User: How can a small helical protein cover a patch of exposed hydrophobic side chains while also accommodating the polar groups around it? The target is a type II toxin-antitoxin system HicA family toxin from Hyphomicrobiales, and the binder has 66 residues.

Target: MAGKVPLLEQMRRNPRADWTIDDIARLCTEHQIELETPSRGSHYKAISPHIAGHLTIPAARPIKTPYIRSLVMMIDVHLELRRQASLGD

Starting binder: MSEEEKLEKEFLEKAEEIAKKLGIDDADEINAIKFVLRLFFAKYSKENISSEEIFEFAVDKIKNFY

Structure prediction before any mutation:
């Protein structure tokens, strides 16, 4: 009955909020994006099997707005490419 | 130099150009811009749209990220 706004939409609607690396990890897990923990520092890497390369996210708080916007776009593209791959099988 | 290496170099050059126009000199931010350009190419690669048109569209979108 009561709807809950998906985390992806929460970040899309308010990328300037004080998002944490734990929020990013939950979002990545939800959408099957690999999130590599750095061996040093705070630079995480988000990786999709459908997209070449990776998005580097400096997670020192506060996480800057452009990285949140980039992650949202990455997930949008990842989900679209995954859908296309399943249809072409 | 392979076609993929040429394209990757073009992504970096465009990312650096965009960063300069936005006053961004941080390597992490430039790498993020480069990845967003790759996202646009991944999204539009099958659409008979020239690379120049994709870059122009991406530039406009990336400006809104900052």
């Amino acid at each position: 009955m009561a709807g809950k706004v998906p985390l992806l939409e929460q970040m899309r609607r308010n990328p300037r909020a004080d998002w944490t690396i734990d929020d990013i990890a939950r979002l990545c897990t939800e959408h099957q994006i690999e999130l590599e923990t750095p061996s040093r520092g705070s630079h995480y890497k988000a990786i999709s099997p459908h997209i070449a390369g990776h998005l580097t996210i400096p997670a020192a708080r506060p996480i800057k707005t452009p990285y949140i916007r980039s992650l949202v776009m990455m997930i949008d593209v990842h989900l679209e490419l995954r859908r296309q791959a399943s249809l072409g099988d | 130099m392979s076609e993929e290496e040429k394209l990757e170099k073009e992504f970096l050059e465009k990312a650096e150009e965009i960063a300069k126009k936005l006053g961004i000199d941080d390597a992490d931010e430039i790498n993020a811009i480069k990845f967003v350009l790759r996202l646009f190419f991944a999204k539009y690669s099958k659409e008979n749209i020239s690379s120049e048109e994709i870059f122009e569209f991406a530039v406009d979108k990336i400006k809104n990220f900052y």

Expert: The binder's second helix lays Phe35 and Leu39 across a patch that includes target Ile51, Leu55, Met73, Met74 and Val77, while binder Asp28 hydrogen-bonds to target His43. All structures and outcomes here are computed predictions, untested by experiment.

User: The first trial changes binder alanine 32 to methionine and leucine 39 to isoleucine. What happens?

Expert: Ala32 touches target Tyr67, and Leu39 meets target Ile51, Met73, Met74 and Val77. Predicted affinity is much higher, so this becomes the baseline for further edits. Ile39 keeps the same partners, while Met32 also reaches target Pro66 and Ser70. The longer side chain may fill unused space, though either edit could be responsible.

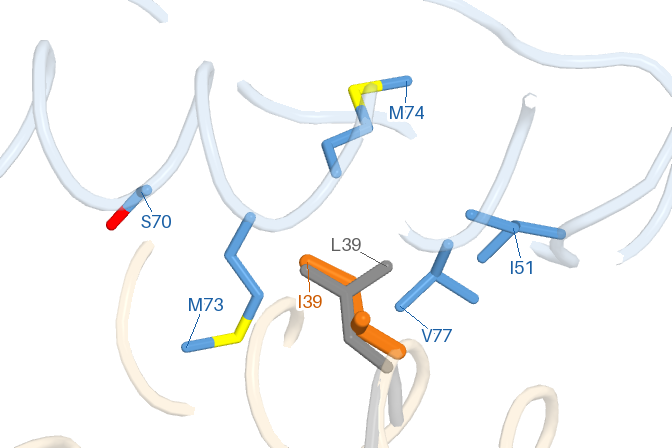
Leucine 39 to isoleucine, with the old side chain gray, the new one orange, and target Ile51, Ser70, Met73, Met74 and Val77 blue. In every panel, a dashed line is a polar contact in that particular model; the description keeps to bonds found in a majority of the models.

User: What about lysine 61 to tryptophan, in the third helix?

Expert: Lys61 rests against target Met73. The edit is predicted to be deleterious and is dropped. Trp61 adds target Arg69, but binder Phe65 loses target Ser70 and Met73, suggesting that the bulky ring displaces its neighbor.

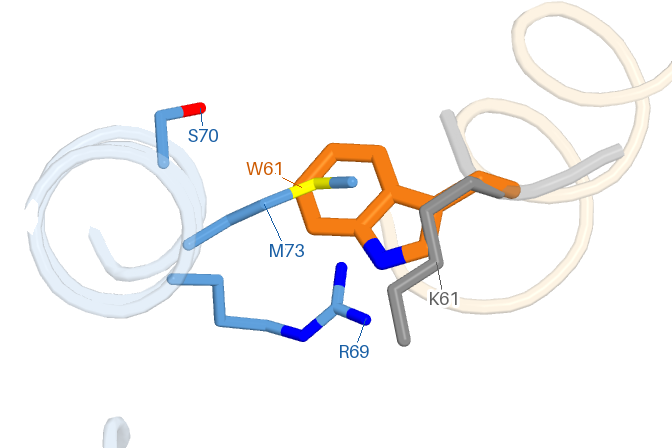
Lysine 61 to tryptophan, beside target Arg69, Ser70 and Met73.

User: And lysine 61 to alanine?

Expert: This shortens the same side chain lying on target Met73. The result is a better predicted binder and the new baseline. Ala61 only grazes that methionine, while binder Asn64 gains a backbone hydrogen bond to target Arg69. A small residue may let the helix settle closer.

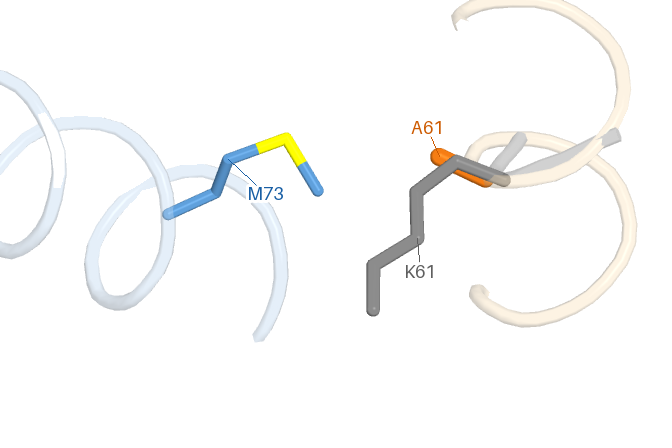
Lysine 61 to alanine, beside target Met73.

User: What follows from aspartate 26 to glycine with glutamate 29 to asparagine?

Expert: Loop residue Asp26 brushes target Tyr67, to which second-helix Glu29 makes a backbone hydrogen bond. The calculation strongly disfavors the pair. Neither replacement holds a steady contact, and the binder sits differently on the target. Together they may loosen the start of that helix.

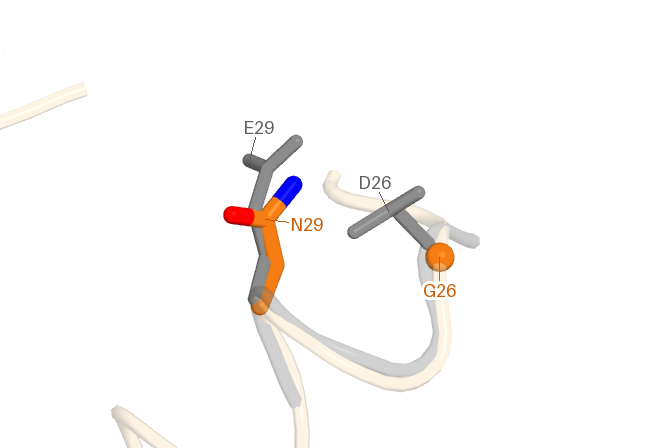
Aspartate 26 to glycine and glutamate 29 to asparagine, with the old binder overlaid on the new pose and no target residue near enough to draw.

User: How about methionine 32 to leucine with tyrosine 66 to isoleucine?

Expert: Met32 covers target Pro66, Tyr67 and Ser70; the binder's terminal Tyr66 touches that proline and has a backbone hydrogen bond to target Arg16. Predicted affinity is far lower. Leu32 misses the serine, while Ile66 loses the hydrogen bond and scarcely reaches the proline. Shorter reach at either position could explain it.

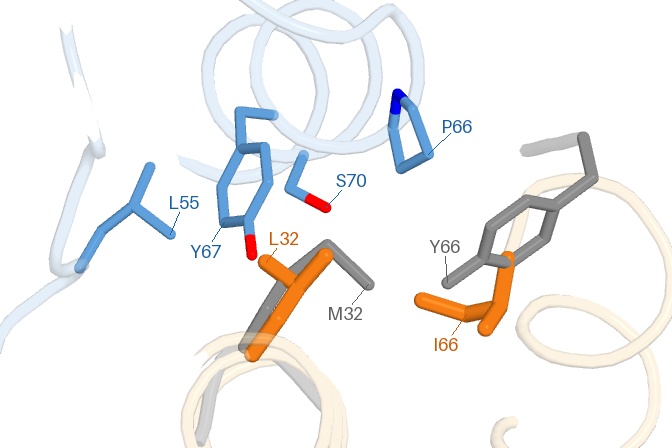
Methionine 32 to leucine and tyrosine 66 to isoleucine, with target Leu55, Pro66, Tyr67 and Ser70.

User: And glutamate 4 to tyrosine with arginine 38 to histidine?

Expert: Glu4, in the first helix, has no steady target partner; Arg38, in the second, touches target Ala52. The pair is predicted to be neutral, so the baseline stays. His38 keeps that contact, and Tyr4 skims target Ala52 and Gly53, probably too lightly to matter.

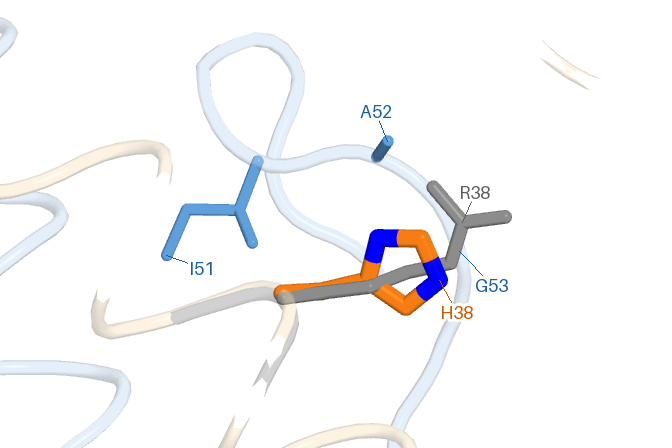
Arginine 38 to histidine, near target Ile51, Ala52 and Gly53.

User: What about aspartate 28 to glutamate with glutamate 29 to phenylalanine?

Expert: Asp28 hydrogen-bonds to target His43 and touches target Pro58; both old residues make backbone hydrogen bonds to target Tyr67. By the model, this design is much less likely to bind. Those bonds survive, and Phe29 lies against target Lys64, Pro66 and Tyr67. However, Glu28 leaves target Pro58, and binder Ile39 and Ala42 leave target Ile51. Added bulk at one end may unseat the helix farther along.

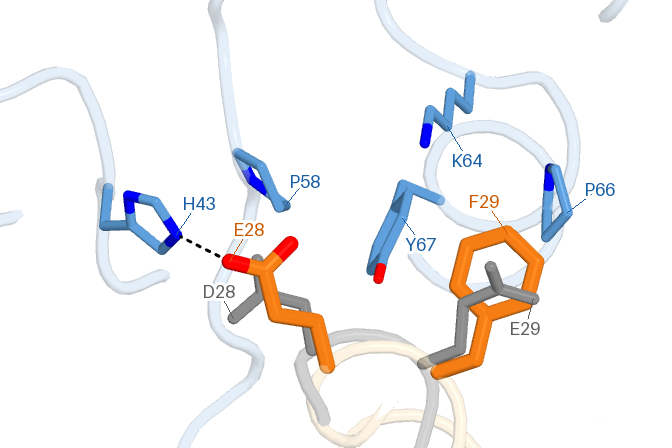
Aspartate 28 to glutamate and glutamate 29 to phenylalanine, with target His43, Pro58, Lys64, Pro66 and Tyr67.

User: How does arginine 38 to histidine fare with alanine 42 to valine?

Expert: These second-helix residues touch target Ala52 and Ile51, respectively. The result is a poorer predicted binder. His38 hydrogen-bonds to the backbone of target Ala52, while Val42 trades target Ile51 for Val77 and Leu81. Branched valine may fit less comfortably than alanine.

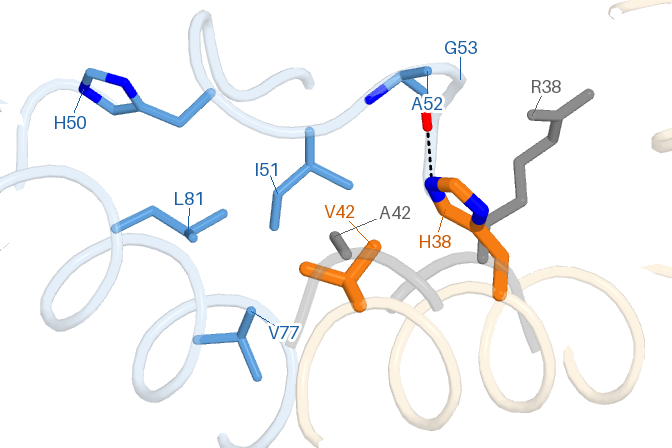
Arginine 38 to histidine and alanine 42 to valine, near target Ile51, Ala52, Val77 and Leu81.

User: And arginine 38 to histidine with phenylalanine 65 to methionine?

Expert: Arg38 meets target Ala52, and third-helix Phe65 spans target Pro66, Arg69, Ser70 and Met73. Predicted affinity is about unchanged. His38 keeps its partner and Met65 keeps all but the serine, so a flexible hydrophobic chain apparently can replace the ring.

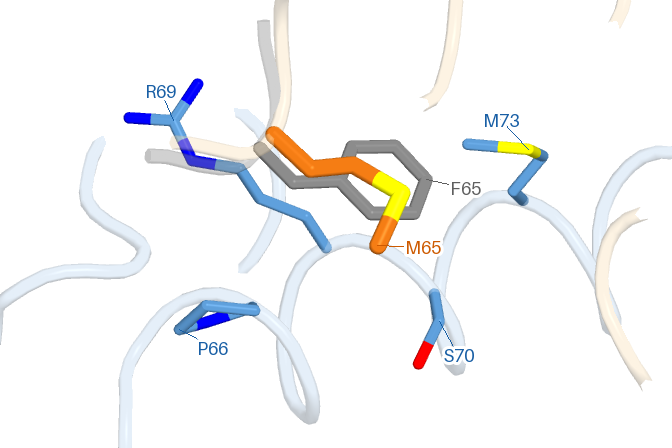
Phenylalanine 65 to methionine, among target Pro66, Arg69, Ser70 and Met73.

User: What of phenylalanine 35 to aspartate with lysine 46 to arginine?

Expert: Phe35 covers target Ile51, Gly53, His54, Leu55 and Met74; loop residue Lys46 has no lasting contact. The calculation neither favors nor disfavors the pair. Arg46 remains unengaged. Asp35 retains only target Leu55 but hydrogen-bonds to target Thr56, as does binder Asn31. These polar bonds may offset the lost hydrophobic cover.

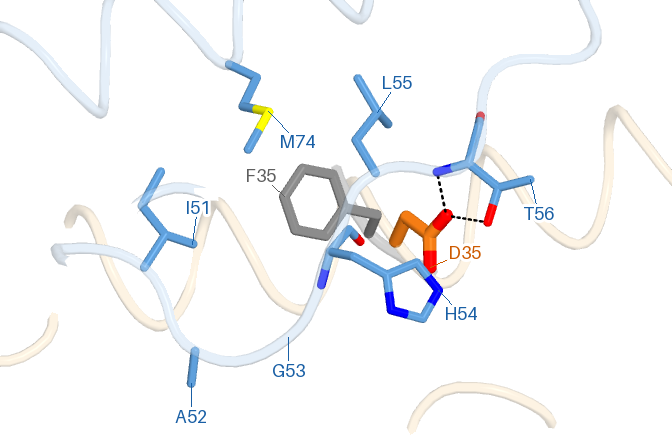
Phenylalanine 35 to aspartate, near target Ile51, His54, Leu55, Thr56 and Met74.

User: And methionine 32 to isoleucine with phenylalanine 40 to tryptophan?

Expert: Met32 touches target Pro66, Tyr67 and Ser70, and second-helix Phe40 touches target Met73. The pair is predicted to be strongly deleterious. Trp40 keeps its partner, but Ile32 misses the serine, and binder Glu29 loses its backbone hydrogen bond. Both losses also accompany Leu32, hinting that methionine's reach matters, though neither trial isolates it.

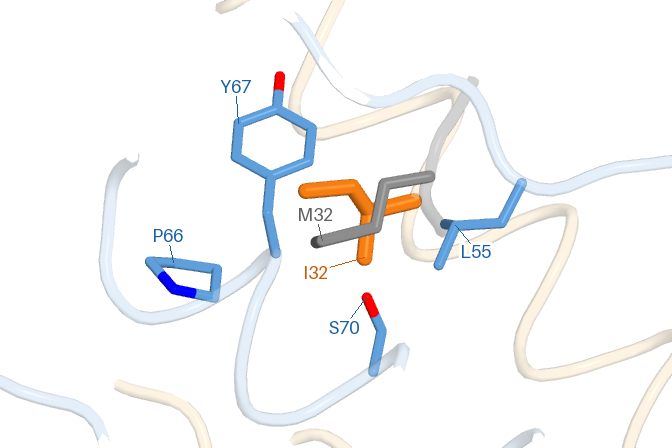
Methionine 32 to isoleucine, with target Leu55, Pro66, Tyr67 and Ser70.

User: What does arginine 38 to histidine do alone?

Expert: Arg38 leans on target Ala52. The edit is predicted to be neutral. His38 preserves the contact, which seems not to need arginine. This points to Val42 as the likely liability in their earlier pairing.

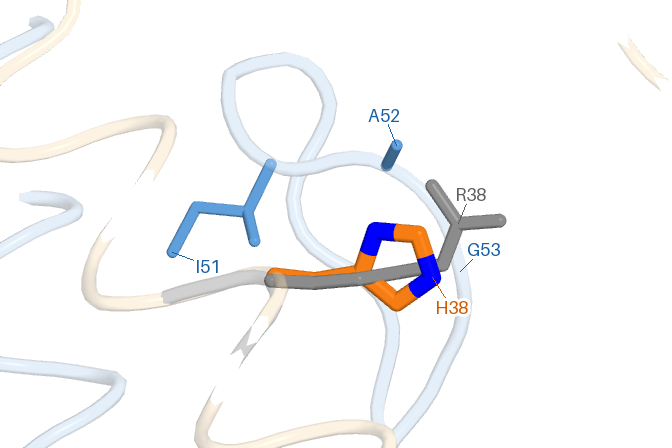
Arginine 38 to histidine, beside target Ile51, Ala52 and Gly53.

User: How about lysine 9 to leucine with asparagine 48 to glycine?

Expert: Neither first-helix Lys9 nor loop residue Asn48 steadily touches the target. Predicted affinity is lower. The replacements make no steady contact either, and although binder Ile39 loses target Ile51, the contacts offer no clear explanation.

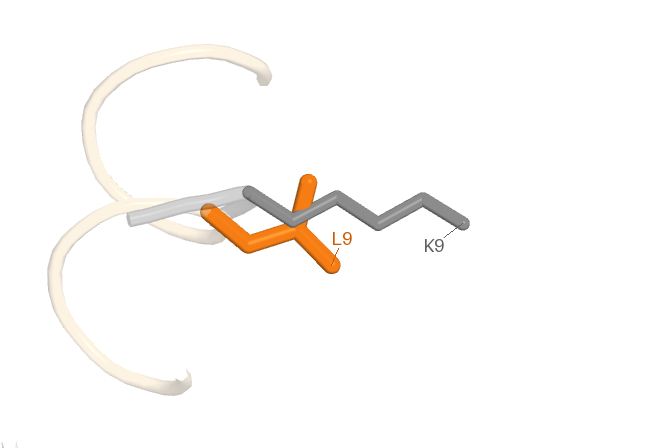
Lysine 9 to leucine, with no target residue close enough to draw.

User: And phenylalanine 40 to glutamate with phenylalanine 55 to isoleucine?

Expert: Phe40 lies on target Met73, while third-helix Phe55 has no steady target contact. The calculation favors this pair, which becomes the baseline. Ile55 stays off the interface; Glu40 still touches target Met73, and binder Val36 and Ala61 now settle against it too. Removing bulk may let the helices close around that methionine, but the edits' contributions cannot be separated.

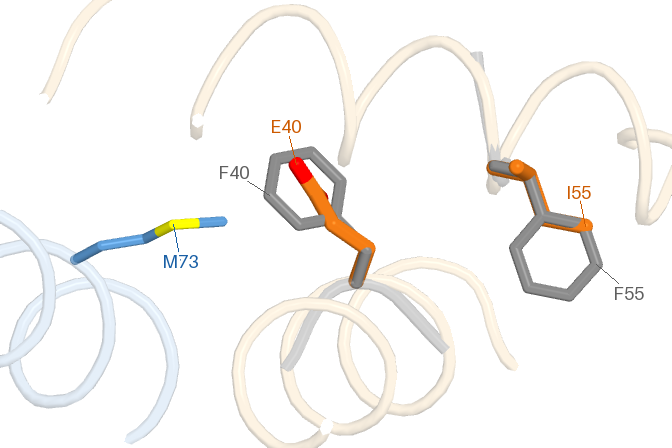
Phenylalanine 40 to glutamate and phenylalanine 55 to isoleucine, with target Met73.

User: What about glutamate 40 to glutamine?

Expert: Glu40 sits against target Met73. Predicted affinity stays about the same, and the baseline holds. Gln40 only brushes the methionine and binder Val36 loses it, suggesting that neither these contacts nor the negative charge is essential.

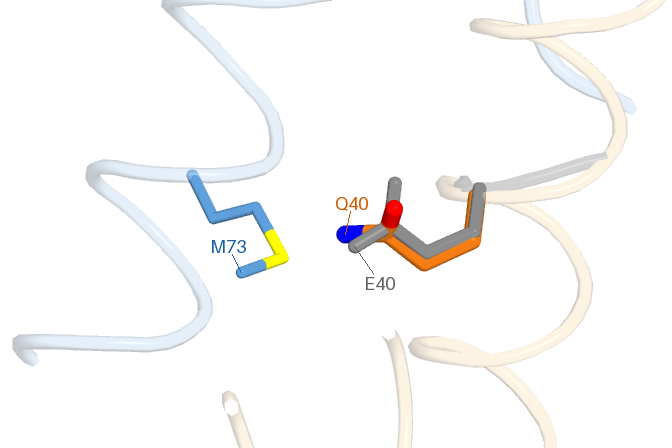
Glutamate 40 to glutamine, beside target Met73.

User: And phenylalanine 65 to tyrosine?

Expert: Phe65 contacts target Pro66, Arg69, Ser70 and Met73. The edit gives a far poorer predicted binder. Tyr65 loses the methionine, and binder Ala42 loses target Ile51. Since Met65 is tolerated, the likely problem is fitting a polar hydroxyl into a snug hydrophobic contact.

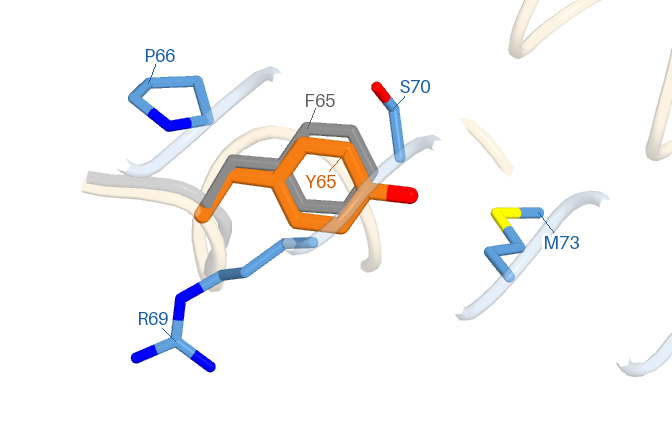
Phenylalanine 65 to tyrosine, among target Pro66, Arg69, Ser70 and Met73.

User: How does phenylalanine 57 to lysine fare?

Expert: Phe57, in the third helix, has no regular target partner. By the model, binding is about as likely as before. Lys57 has none either, which probably explains the tolerance, although binder Tyr66 loses its backbone hydrogen bond to target Arg16.

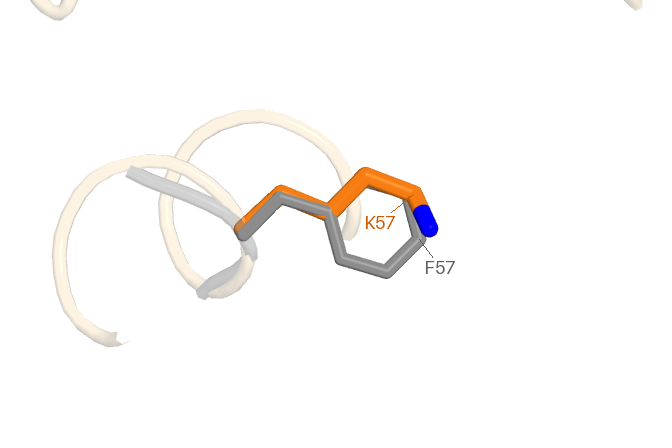
Phenylalanine 57 to lysine, with no target residue near enough to show.

User: What about aspartate 28 to histidine with phenylalanine 35 to tryptophan?

Expert: Asp28 meets target His43 and Pro58, and Phe35 covers target Ile51, Gly53, His54, Leu55 and Met74. The pair is strongly disfavored by the calculation. His28 keeps its partners, but Trp35 loses target Ile51 and Gly53, and binder Glu29 loses its backbone hydrogen bond. Either larger side chain might shift the helix.

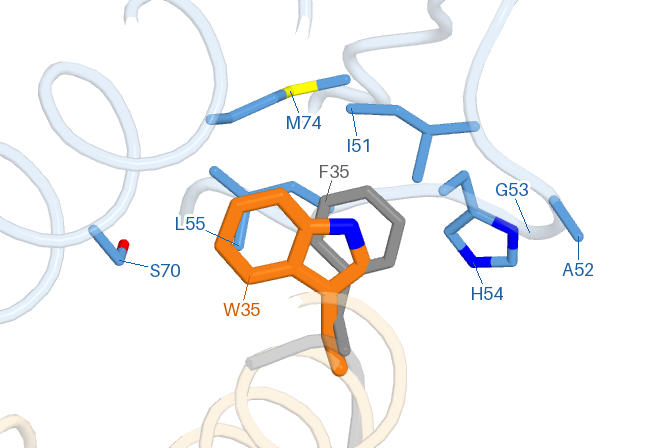
Phenylalanine 35 to tryptophan, near target Ile51, Gly53, His54, Leu55 and Met74.

User: Which design is best overall?

Expert: It carries alanine 32 to methionine, leucine 39 to isoleucine, lysine 61 to alanine, phenylalanine 40 to glutamate and phenylalanine 55 to isoleucine. It is a far better predicted binder than the start, with a confidently modelled interface.

Final binder: MSEEEKLEKEFLEKAEEIAKKLGIDDADEINMIKFVLRIEFAKYSKENISSEEIIEFAVDAIKNFY

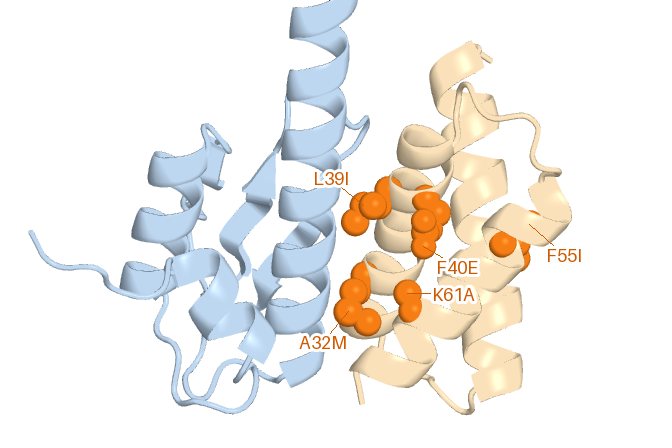
The final complex, with the target pale blue, the binder pale orange and side chains that differ from the start as orange spheres.

User: What does this target want from a binder?

Expert: The predictions favor closely fitted hydrophobic side chains: long, unbranched Met32 against target Pro66, Tyr67 and Ser70, Ile39 on the central patch, and phenylalanine or methionine at binder position 65, reaching target Met73. Binder Phe35 covers much of the patch, though aspartate bonding to target Thr56 appears a workable alternative.

Around these, they favor alanine at binder positions 42 and 61, and keeping binder Asp28 and Glu29 for hydrogen bonds to target His43 and Tyr67. Binder position 38 accepts arginine or histidine, and position 40 glutamate or glutamine.

They argue against tyrosine at binder position 65, tryptophan at 61 and probably valine at 42. Branched residues at 32 and larger ones at 28, 29 or 35 also look risky, although that evidence comes only from paired edits.